# A minibinder for Nitrosomonadales cytochrome c

This site on a Nitrosomonadales cytochrome c is a largely helical surface where leucines and other nonpolar side chains lie among polar and charged ones. A two-helix, 65-residue binder has to cover the greasy parts without crowding them or stranding a polar group away from water.

Target sequence: MNLSRLAFATLFALSSTLAHAADPHAHHAPSTHLDKRVVLNLTPNERALLLEEMHLFLDGLQKMTGALAKQNMEATAQSARKLGLVMAHEVPPAMRAKLPMEFRQLGSSVHRDFDQIAMDAESLKDVSHTLSQISATLQKCASCHATFQAQKPILPLKR

Starting binder: QFNISDDDIQTLIQQILSDVKLLQKIKKKNDDGDDDDDDDKKRMRRIALKMKKRIKSFKRRIFRI

Co-folded model of the target and the binder:
Amino acid sequence: MNLSRLAFATLFALSSTLAHAADPHAHHAPSTHLDKRVVLNLTPNERALLLEEMHLFLDGLQKMTGALAKQNMEATAQSARKLGLVMAHEVPPAMRAKLPMEFRQLGSSVHRDFDQIAMDAESLKDVSHTLSQISATLQKCASCHATFQAQKPILPLKR
Amino acid sequence: QFNISDDDIQTLIQQILSDVKLLQKIKKKNDDGDDDDDDDKKRMRRIALKMKKRIKSFKRRIFRI
């Protein structure tokens, strides 16, 4: 039983050391991360516009990746073009004024990426190149969602 | 009535990103295209179908669509 006890003690000690140095308690990261996230102060109607845009992104990504799996580059381009700058111009000025500059810059970059994806899919017809572009754009999506949050408004649903 | 969690959205984005990276890997392994192209197409279509199911499930849970 020495090996079993030593293995247990070593694993627990190592886990305790990792927990002490790099576990969820490192810098009490949950508290620090909560302080870093930027809350978008949107009305219920403005939040609904973001939700609609998110719905359109998911539909476009589904159609685009489905077309890529069939190597249909024309359908890929058509799906990507719908997610380009044509989609971004619908944000009301009052809502845009509430959005931080970093949020707006990431959003514009994503829409430009989809326009570039559409052009390249149509002209180059290179599945690997298009997949690389989608991967890079999705990392921008992940970055935005890790930096900002659209909390429910303090006021409840209108009743 | 809509309950959108940033954690739920982030999880979906990471799942989609992982599936896209897998599609890239399948396409890159097709070095000179002399492998069974039908098998690669089947694998890619299976991944795309999985992505479709994830997105549909997410939309029903979050958007009630």
């Amino acid at each position: 039983m020495n090996l079993s006890r030593l293995a247990f003690a070593t694993l627990f000690a190592l886990s305790s050391t990792l927990a002490h140095a790099a576990d969820p308690h490192a810098h009490h990261a949950p508290s620090t991360h909560l302080d870093k996230r930027v809350v978008l102060n949107l009305t219920p109607n403005e939040r609904a516009l973001l939700l609609e845009e998110m719905h359109l992104f998911l539909d476009g990504l589904q159609k685009m990746t489905g077309a890529l799996a069939k190597q249909n580059m024309e359908a890929t381009a058509q799906s990507a073009r719908k997610l380009g700058l044509v989609m971004a111009h619908e944000v009301p000025p009052a809502m845009r004024a509430k959005l931080p500059m970093e949020f707006r810059q990431l959003g514009s970059s994503v829409h430009r990426d989809f326009d570039q994806i559409a052009m390249d899919a149509e002209s180059l017809k290179d599945v690997s190149h298009t997949l690389s572009q989608i991967s890079a754009t999705l990392q921008k999506c992940a970055s935005c969602h890790a930096t900002f949050q659209a909390q429910k408004p303090i006021l409840p649903l209108k009743r | 009535q809509f309950n959108i969690s940033d954690d739920d959205i982030q999880t979906l984005i990471q799942q989609i990103l992982s599936d896209v990276k897998l599609l890239q890997k399948i396409k890159k392994k097709n070095d000179d295209g002399d492998d069974d192209d039908d098998d690669d197409k089947k694998r890619m279509r299976r991944i795309a179908l999985k992505m479709k199911k994830r997105i549909k499930s997410f939309k029903r849970r979050i958007f009630r669509i």

Nothing here is measured in the lab: both the structures and the effect of each variant are computed predictions. Every swap is in the binder, and every variant is built on and compared with the working design, the best so far.

## 1. Positions 17, 20, 41 and 65

L17→K, V20→T, K41→F and I65→F together are predicted to destabilize the complex severely, and no reliable pose emerges. In the starting binder, L17 and V20 of helix 1 cover a patch around the target's S135 and L138, while K41 and I65 have little or no contact. Putting a charge and a hydroxyl on that patch is the likeliest cause, though no swap is isolated.

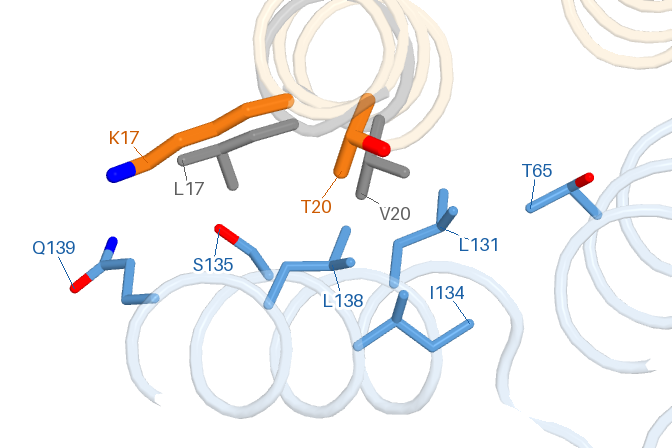
V20→T and L17→K laid onto the earlier pose near target L131, I134, S135 and L138, with old side chains gray, new ones orange and target residues blue. Here and below, any dashes link polar atoms that lie close in one sampled model; some don't hold up in repeat predictions, and the text doesn't count them.

## 2. Positions 9 and 20

I9→F with V20→L is predicted to stabilize the complex. Binder I9 reaches only the target's H145, whereas F9 also meets M54, F57 and L58, a nonpolar cluster suited to an aromatic ring. L20 concentrates on target I134, a narrower footprint than valine's. The ring looks the stronger explanation, but the two are not separated. Both swaps enter the working design.

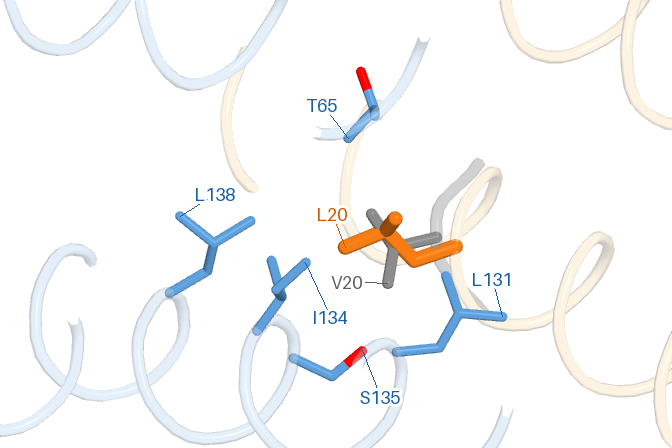
V20→L beside target L131, I134, S135 and L138.

## 3. Position 44

M44→F alone is predicted to stabilize the complex, and is carried forward. On helix 2, methionine rests against the target's A69; phenylalanine lies against Q71, V127 and L131, while binder A48 and L49 take up A69. The broad, rigid ring probably helps by covering the nonpolar V127 and L131.

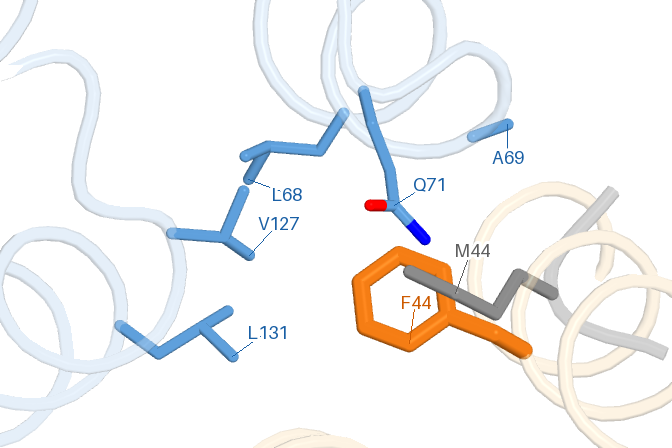
M44→F with target A69, Q71, V127 and L131.

## 4. Positions 51 and 65

For M51→F with I65→T, the prediction is a strongly destabilized complex. Binder residue 51 touches the target's T65 before and after, and the binder's terminal residue has no lasting contact either way. The contacts do not explain the loss, though a ring may fit poorly where flexible methionine sits.

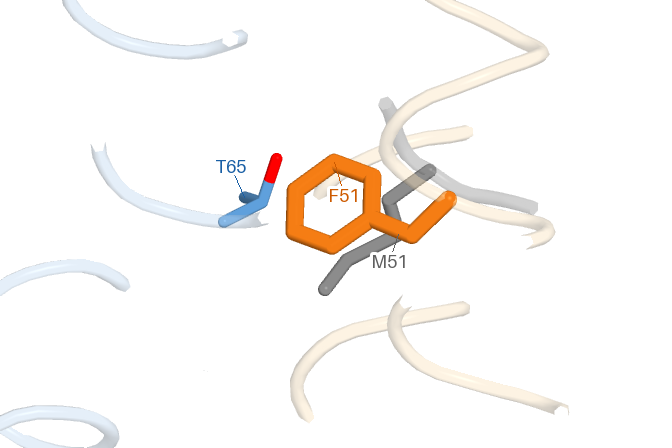
M51→F next to target T65.

## 5. Positions 2 and 62

F2→Y and I62→V leave predicted stability about unchanged, and are not kept. Either ring at binder position 2 lies on the target's L51, so the added hydroxyl seems tolerated. Binder residue 62 stays off the interface.

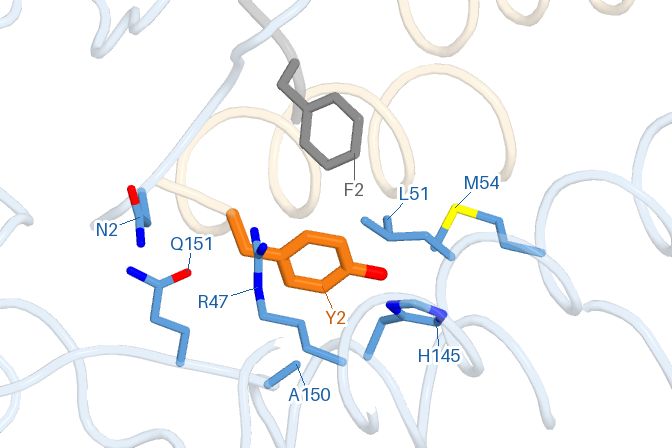
F2→Y near target R47, L51 and M54, with the old binder laid onto the new pose.

## 6. Positions 51 and 56

Pairing M51→F with K56→R is predicted to destabilize the complex sharply. Binder F51 again meets the target's T65, while R56 only grazes the Q62 that lysine rests on. Two large losses now share M51→F, which makes it the main suspect, although it never appears alone.

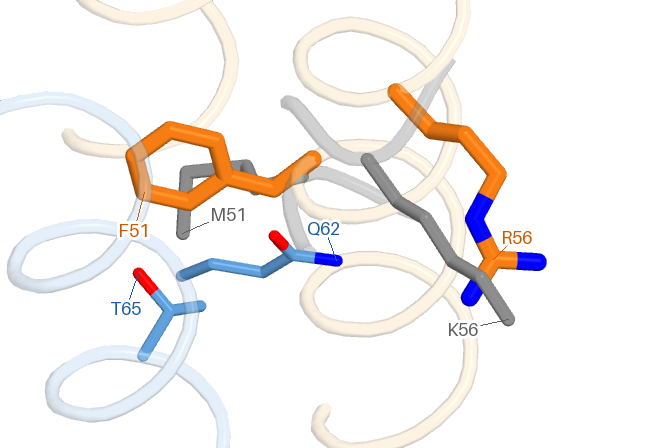
M51→F and K56→R facing target Q62 and T65.

## 7. Positions 3, 28, 44 and 55

N3→E, K28→T, F44→Q and I55→T are predicted to destabilize the complex greatly. The first two remove only marginal contacts. Binder Q44 keeps the target's L131 and adds S128 but gives up Q71 and V127, and T55 loses target L61. Trading these two hydrophobic side chains for polar ones probably leaves the nonpolar surface poorly covered.

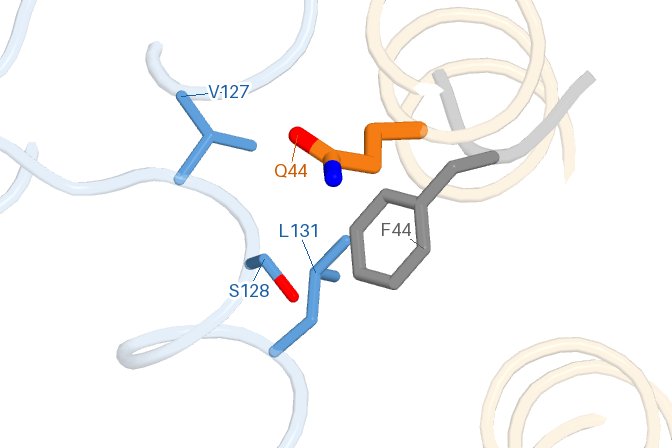
F44→Q near target V127, S128 and L131, with the old binder laid onto the new pose.

## 8. Positions 31, 51, 52 and 59

The set D31→H, M51→L, K52→Y and K59→Y is predicted to destabilize the complex. Binder Y59 trades lysine's salt bridge to the target's D59 for a hydrogen bond to H55, and Y52 spreads from target Q62 onto T65 and G66. Binder L51 keeps methionine's contact and H31 has none. On helix 1, Q24 and K27 lose target L131 and V127, so local gains may cost fit elsewhere.

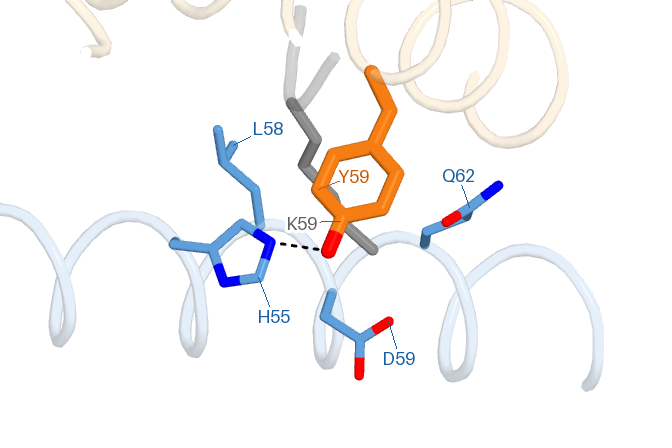
K59→Y with target H55, L58, D59 and Q62.

## 9. Positions 2, 5, 59 and 65

With F2→Y, S5→N, K59→L and I65→Q, predicted stability holds level, and the working design stays. Binder L59 lies against the target's H55, L58 and D59 without lysine's salt bridge or its hydrogen bond to Q62. Those polar links therefore seem dispensable, and their loss is a weak explanation for variant 8. Binder Y2 keeps target L51; N5 and Q65 make no stable contact.

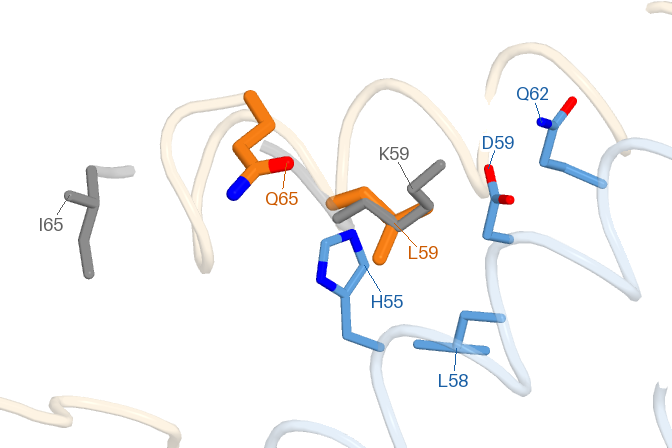
K59→L and I65→Q near target H55, L58, D59 and Q62.

## 10. Position 4

I4→W is predicted to be neutral for the complex, and is not adopted. Binder I4 has no consistent partner, while tryptophan reaches the target's L51 and Q151, with a backbone hydrogen bond to the latter. Extra contact at this edge brings no evident gain.

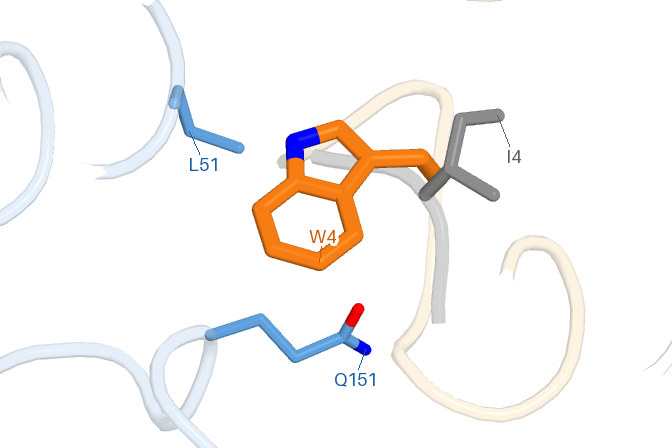
I4→W beside target L51 and Q151.

## 11. Positions 16 and 48

I16→A plus A48→K is predicted to destabilize the complex heavily, with no dependable pose left. In the working design, binder I16 sits on the target's L138 and A48 on A69. Shrinking the first could leave a cavity, and a long, charged lysine could crowd the second; either might suffice.

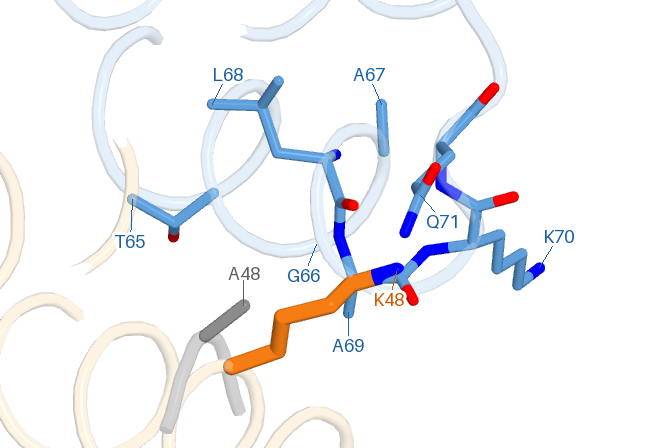
A48→K laid onto the earlier pose near target T65, L68 and A69.

## 12. Positions 4 and 30

Combining I4→W with N30→K makes no real difference to predicted stability, so neither is kept. Binder W4 again finds the target's L51, but the link to Q151 does not recur. Binder residue 30 is out of contact as either side chain.

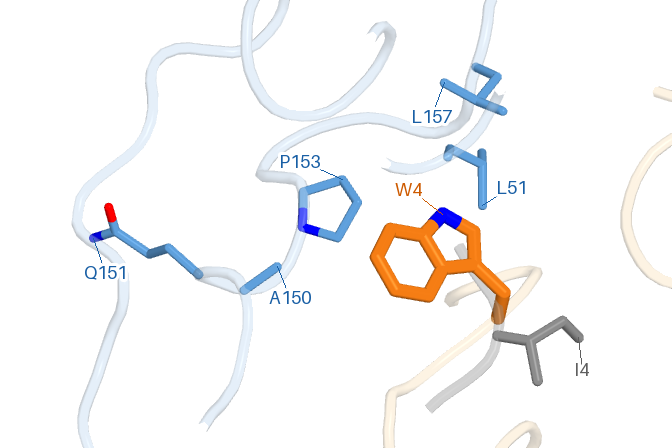
I4→W with target L51, A150 and Q151.

## 13. Positions 1, 16, 20 and 63

Q1→H, I16→F, L20→V and F63→Q are predicted to destabilize the complex, and the pose moves. Binder F16 adds the target's L61 and I134 to L138, but V20 leaves I134 and S135 for L131. Binder Q63 keeps target H55 while losing the nonpolar L51 and M54, and residue 1 stays peripheral. Lost packing at 20 and 63 may outweigh whatever the new ring offers.

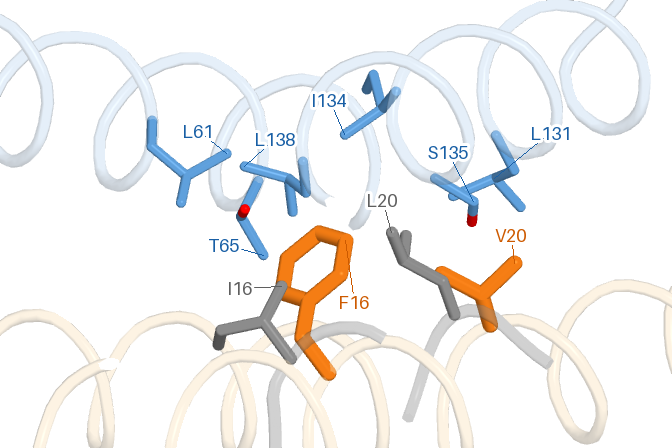
I16→F and L20→V among target L61, L131, I134 and L138.

## 14. Positions 3 and 4

Predicted stability is essentially the same after N3→M and I4→L, which are set aside. Binder M3 brushes the target's Q151 and K152 instead of R47, and L4 gains M54. This end of helix 1 again appears tolerant.

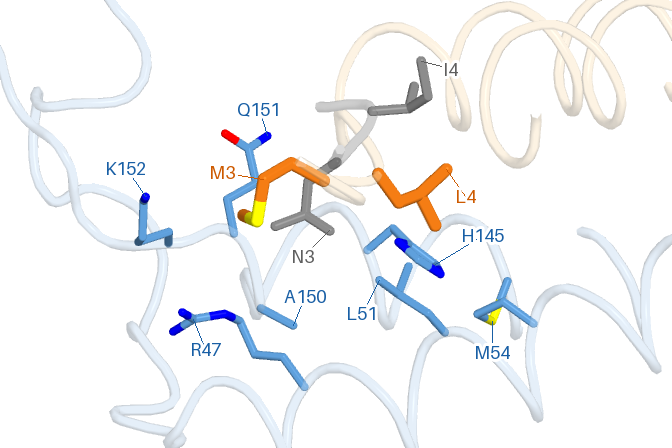
N3→M and I4→L near target R47, M54, Q151 and K152.

## 15. Position 52

K52→Q neither stabilizes nor destabilizes the predicted complex appreciably, and lysine stays. Glutamine keeps the contact with the target's Q62, hydrogen-bonds to its backbone and touches G66. A positive charge seems unnecessary here, and the new bond may merely replace one to water.

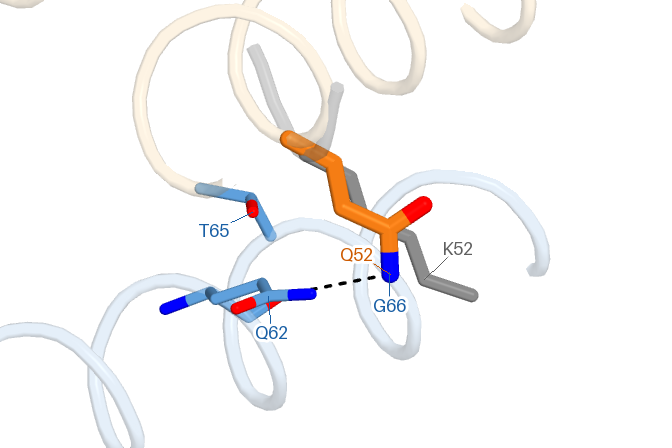
K52→Q with target Q62, T65 and G66.

## 16. Positions 13 and 48

A large destabilization is predicted for I13→V with A48→E. Binder V13 retains the target's L138 and adds A142. E48 extends from target A69 onto T65 and G66, with no positive partner, and binder F44 loses target Q71. As in variant 11, a long, charged residue probably fits badly at 48, though the shorter valine could contribute.

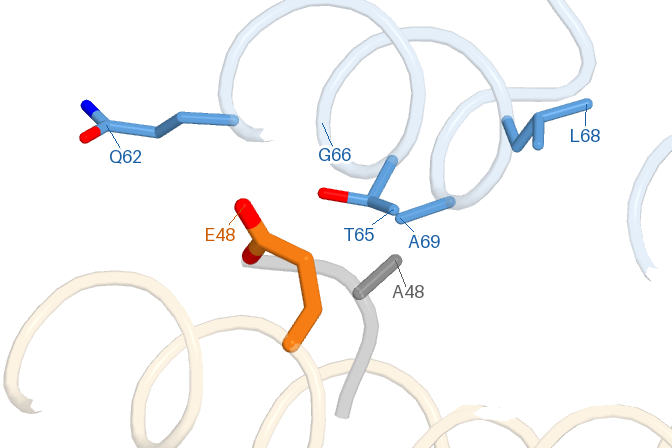
A48→E against target T65, G66 and A69.

## 17. Positions 4, 48, 52 and 63

I4→L, A48→T, K52→S and F63→Q are predicted to destabilize the complex substantially. Binder T48 still touches the target's A69, but F44 again loses target Q71, hinting that even threonine is too bulky. Binder S52 exchanges packing on target Q62 for a bond to its backbone, Q63 again gives up target L51 and M54, and L4 has no partner. The blame may be shared.

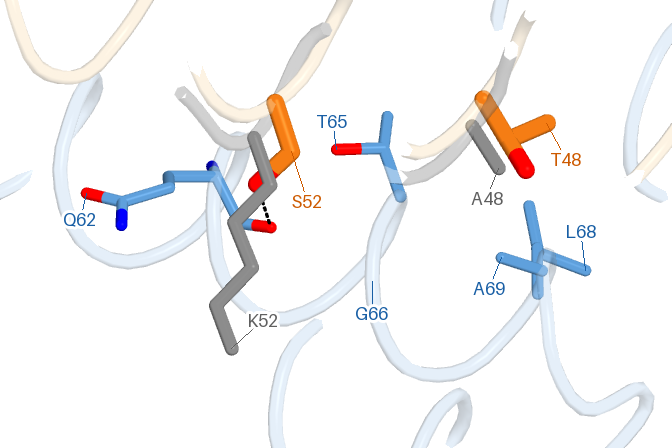
K52→S and A48→T near target Q62, T65 and A69.

## 18. Positions 6, 16, 27 and 49

D6→S, I16→Y, K27→Q and L49→M are predicted to stabilize the complex, with a shift in pose, and all are retained. Binder Y16 keeps the target's L138, adds L61 and T65, and hydrogen-bonds to T65, suiting a spot that is part greasy and part polar. Binder S6 bonds to target H145, as aspartate does, and also to its backbone. Q27 keeps target V127, adds S128 and bonds to Q71, while M49 stays on A69. No single swap can take the credit.

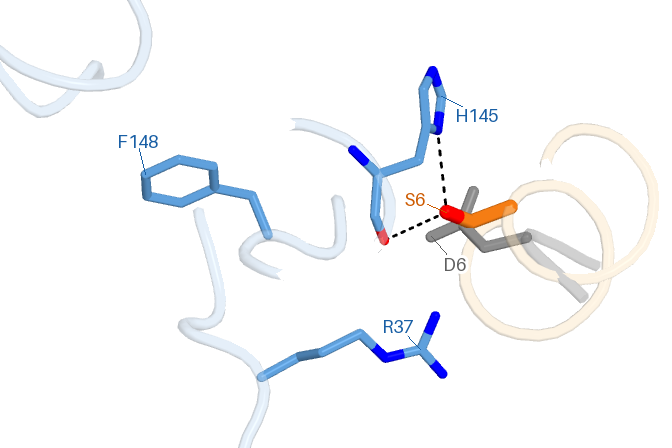
D6→S near target R37, H145 and F148, with the old binder laid onto the new pose.

## The resulting design

Variant 18 is the best overall, carrying D6→S, I9→F, I16→Y, V20→L, K27→Q, M44→F and L49→M. Its complex is predicted to be far more stable than the starting one, with a confidently modelled interface.

Final binder: QFNISSDDFQTLIQQYLSDLKLLQKIQKKNDDGDDDDDDDKKRFRRIAMKMKKRIKSFKRRIFRI

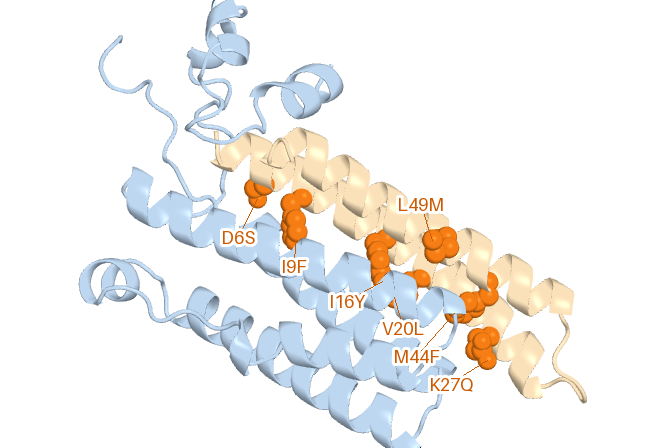
The whole final complex, with the target pale blue, the binder pale orange and side chains that differ from the start as orange spheres.

## What this target wants

The predictions favor a hydrophobic face on helix 1: an aromatic at binder position 9 for the target's M54, F57 and L58, and aliphatic residues at 13, 17 and 20 for the stretch from I134 to L138. Tyrosine at 16 suits target L61 and T65, with neutral hydrogen-bonding residues at 6 and 27 on the flanks, though these three arrive together.

On helix 2, the clearest preference is phenylalanine at 44, over target V127 and L131. The predictions also favor keeping the binder's small A48 against target A69, its flexible M51, and its nonpolar I55 and F63, although that evidence comes from combined swaps.

They argue against polar or charged replacements on the hydrophobic face, anything larger than alanine at 48, and phenylalanine at 51. Extra contacts at binder positions 2 to 4 bring no predicted gain, and the charges at 52 and 59 appear optional.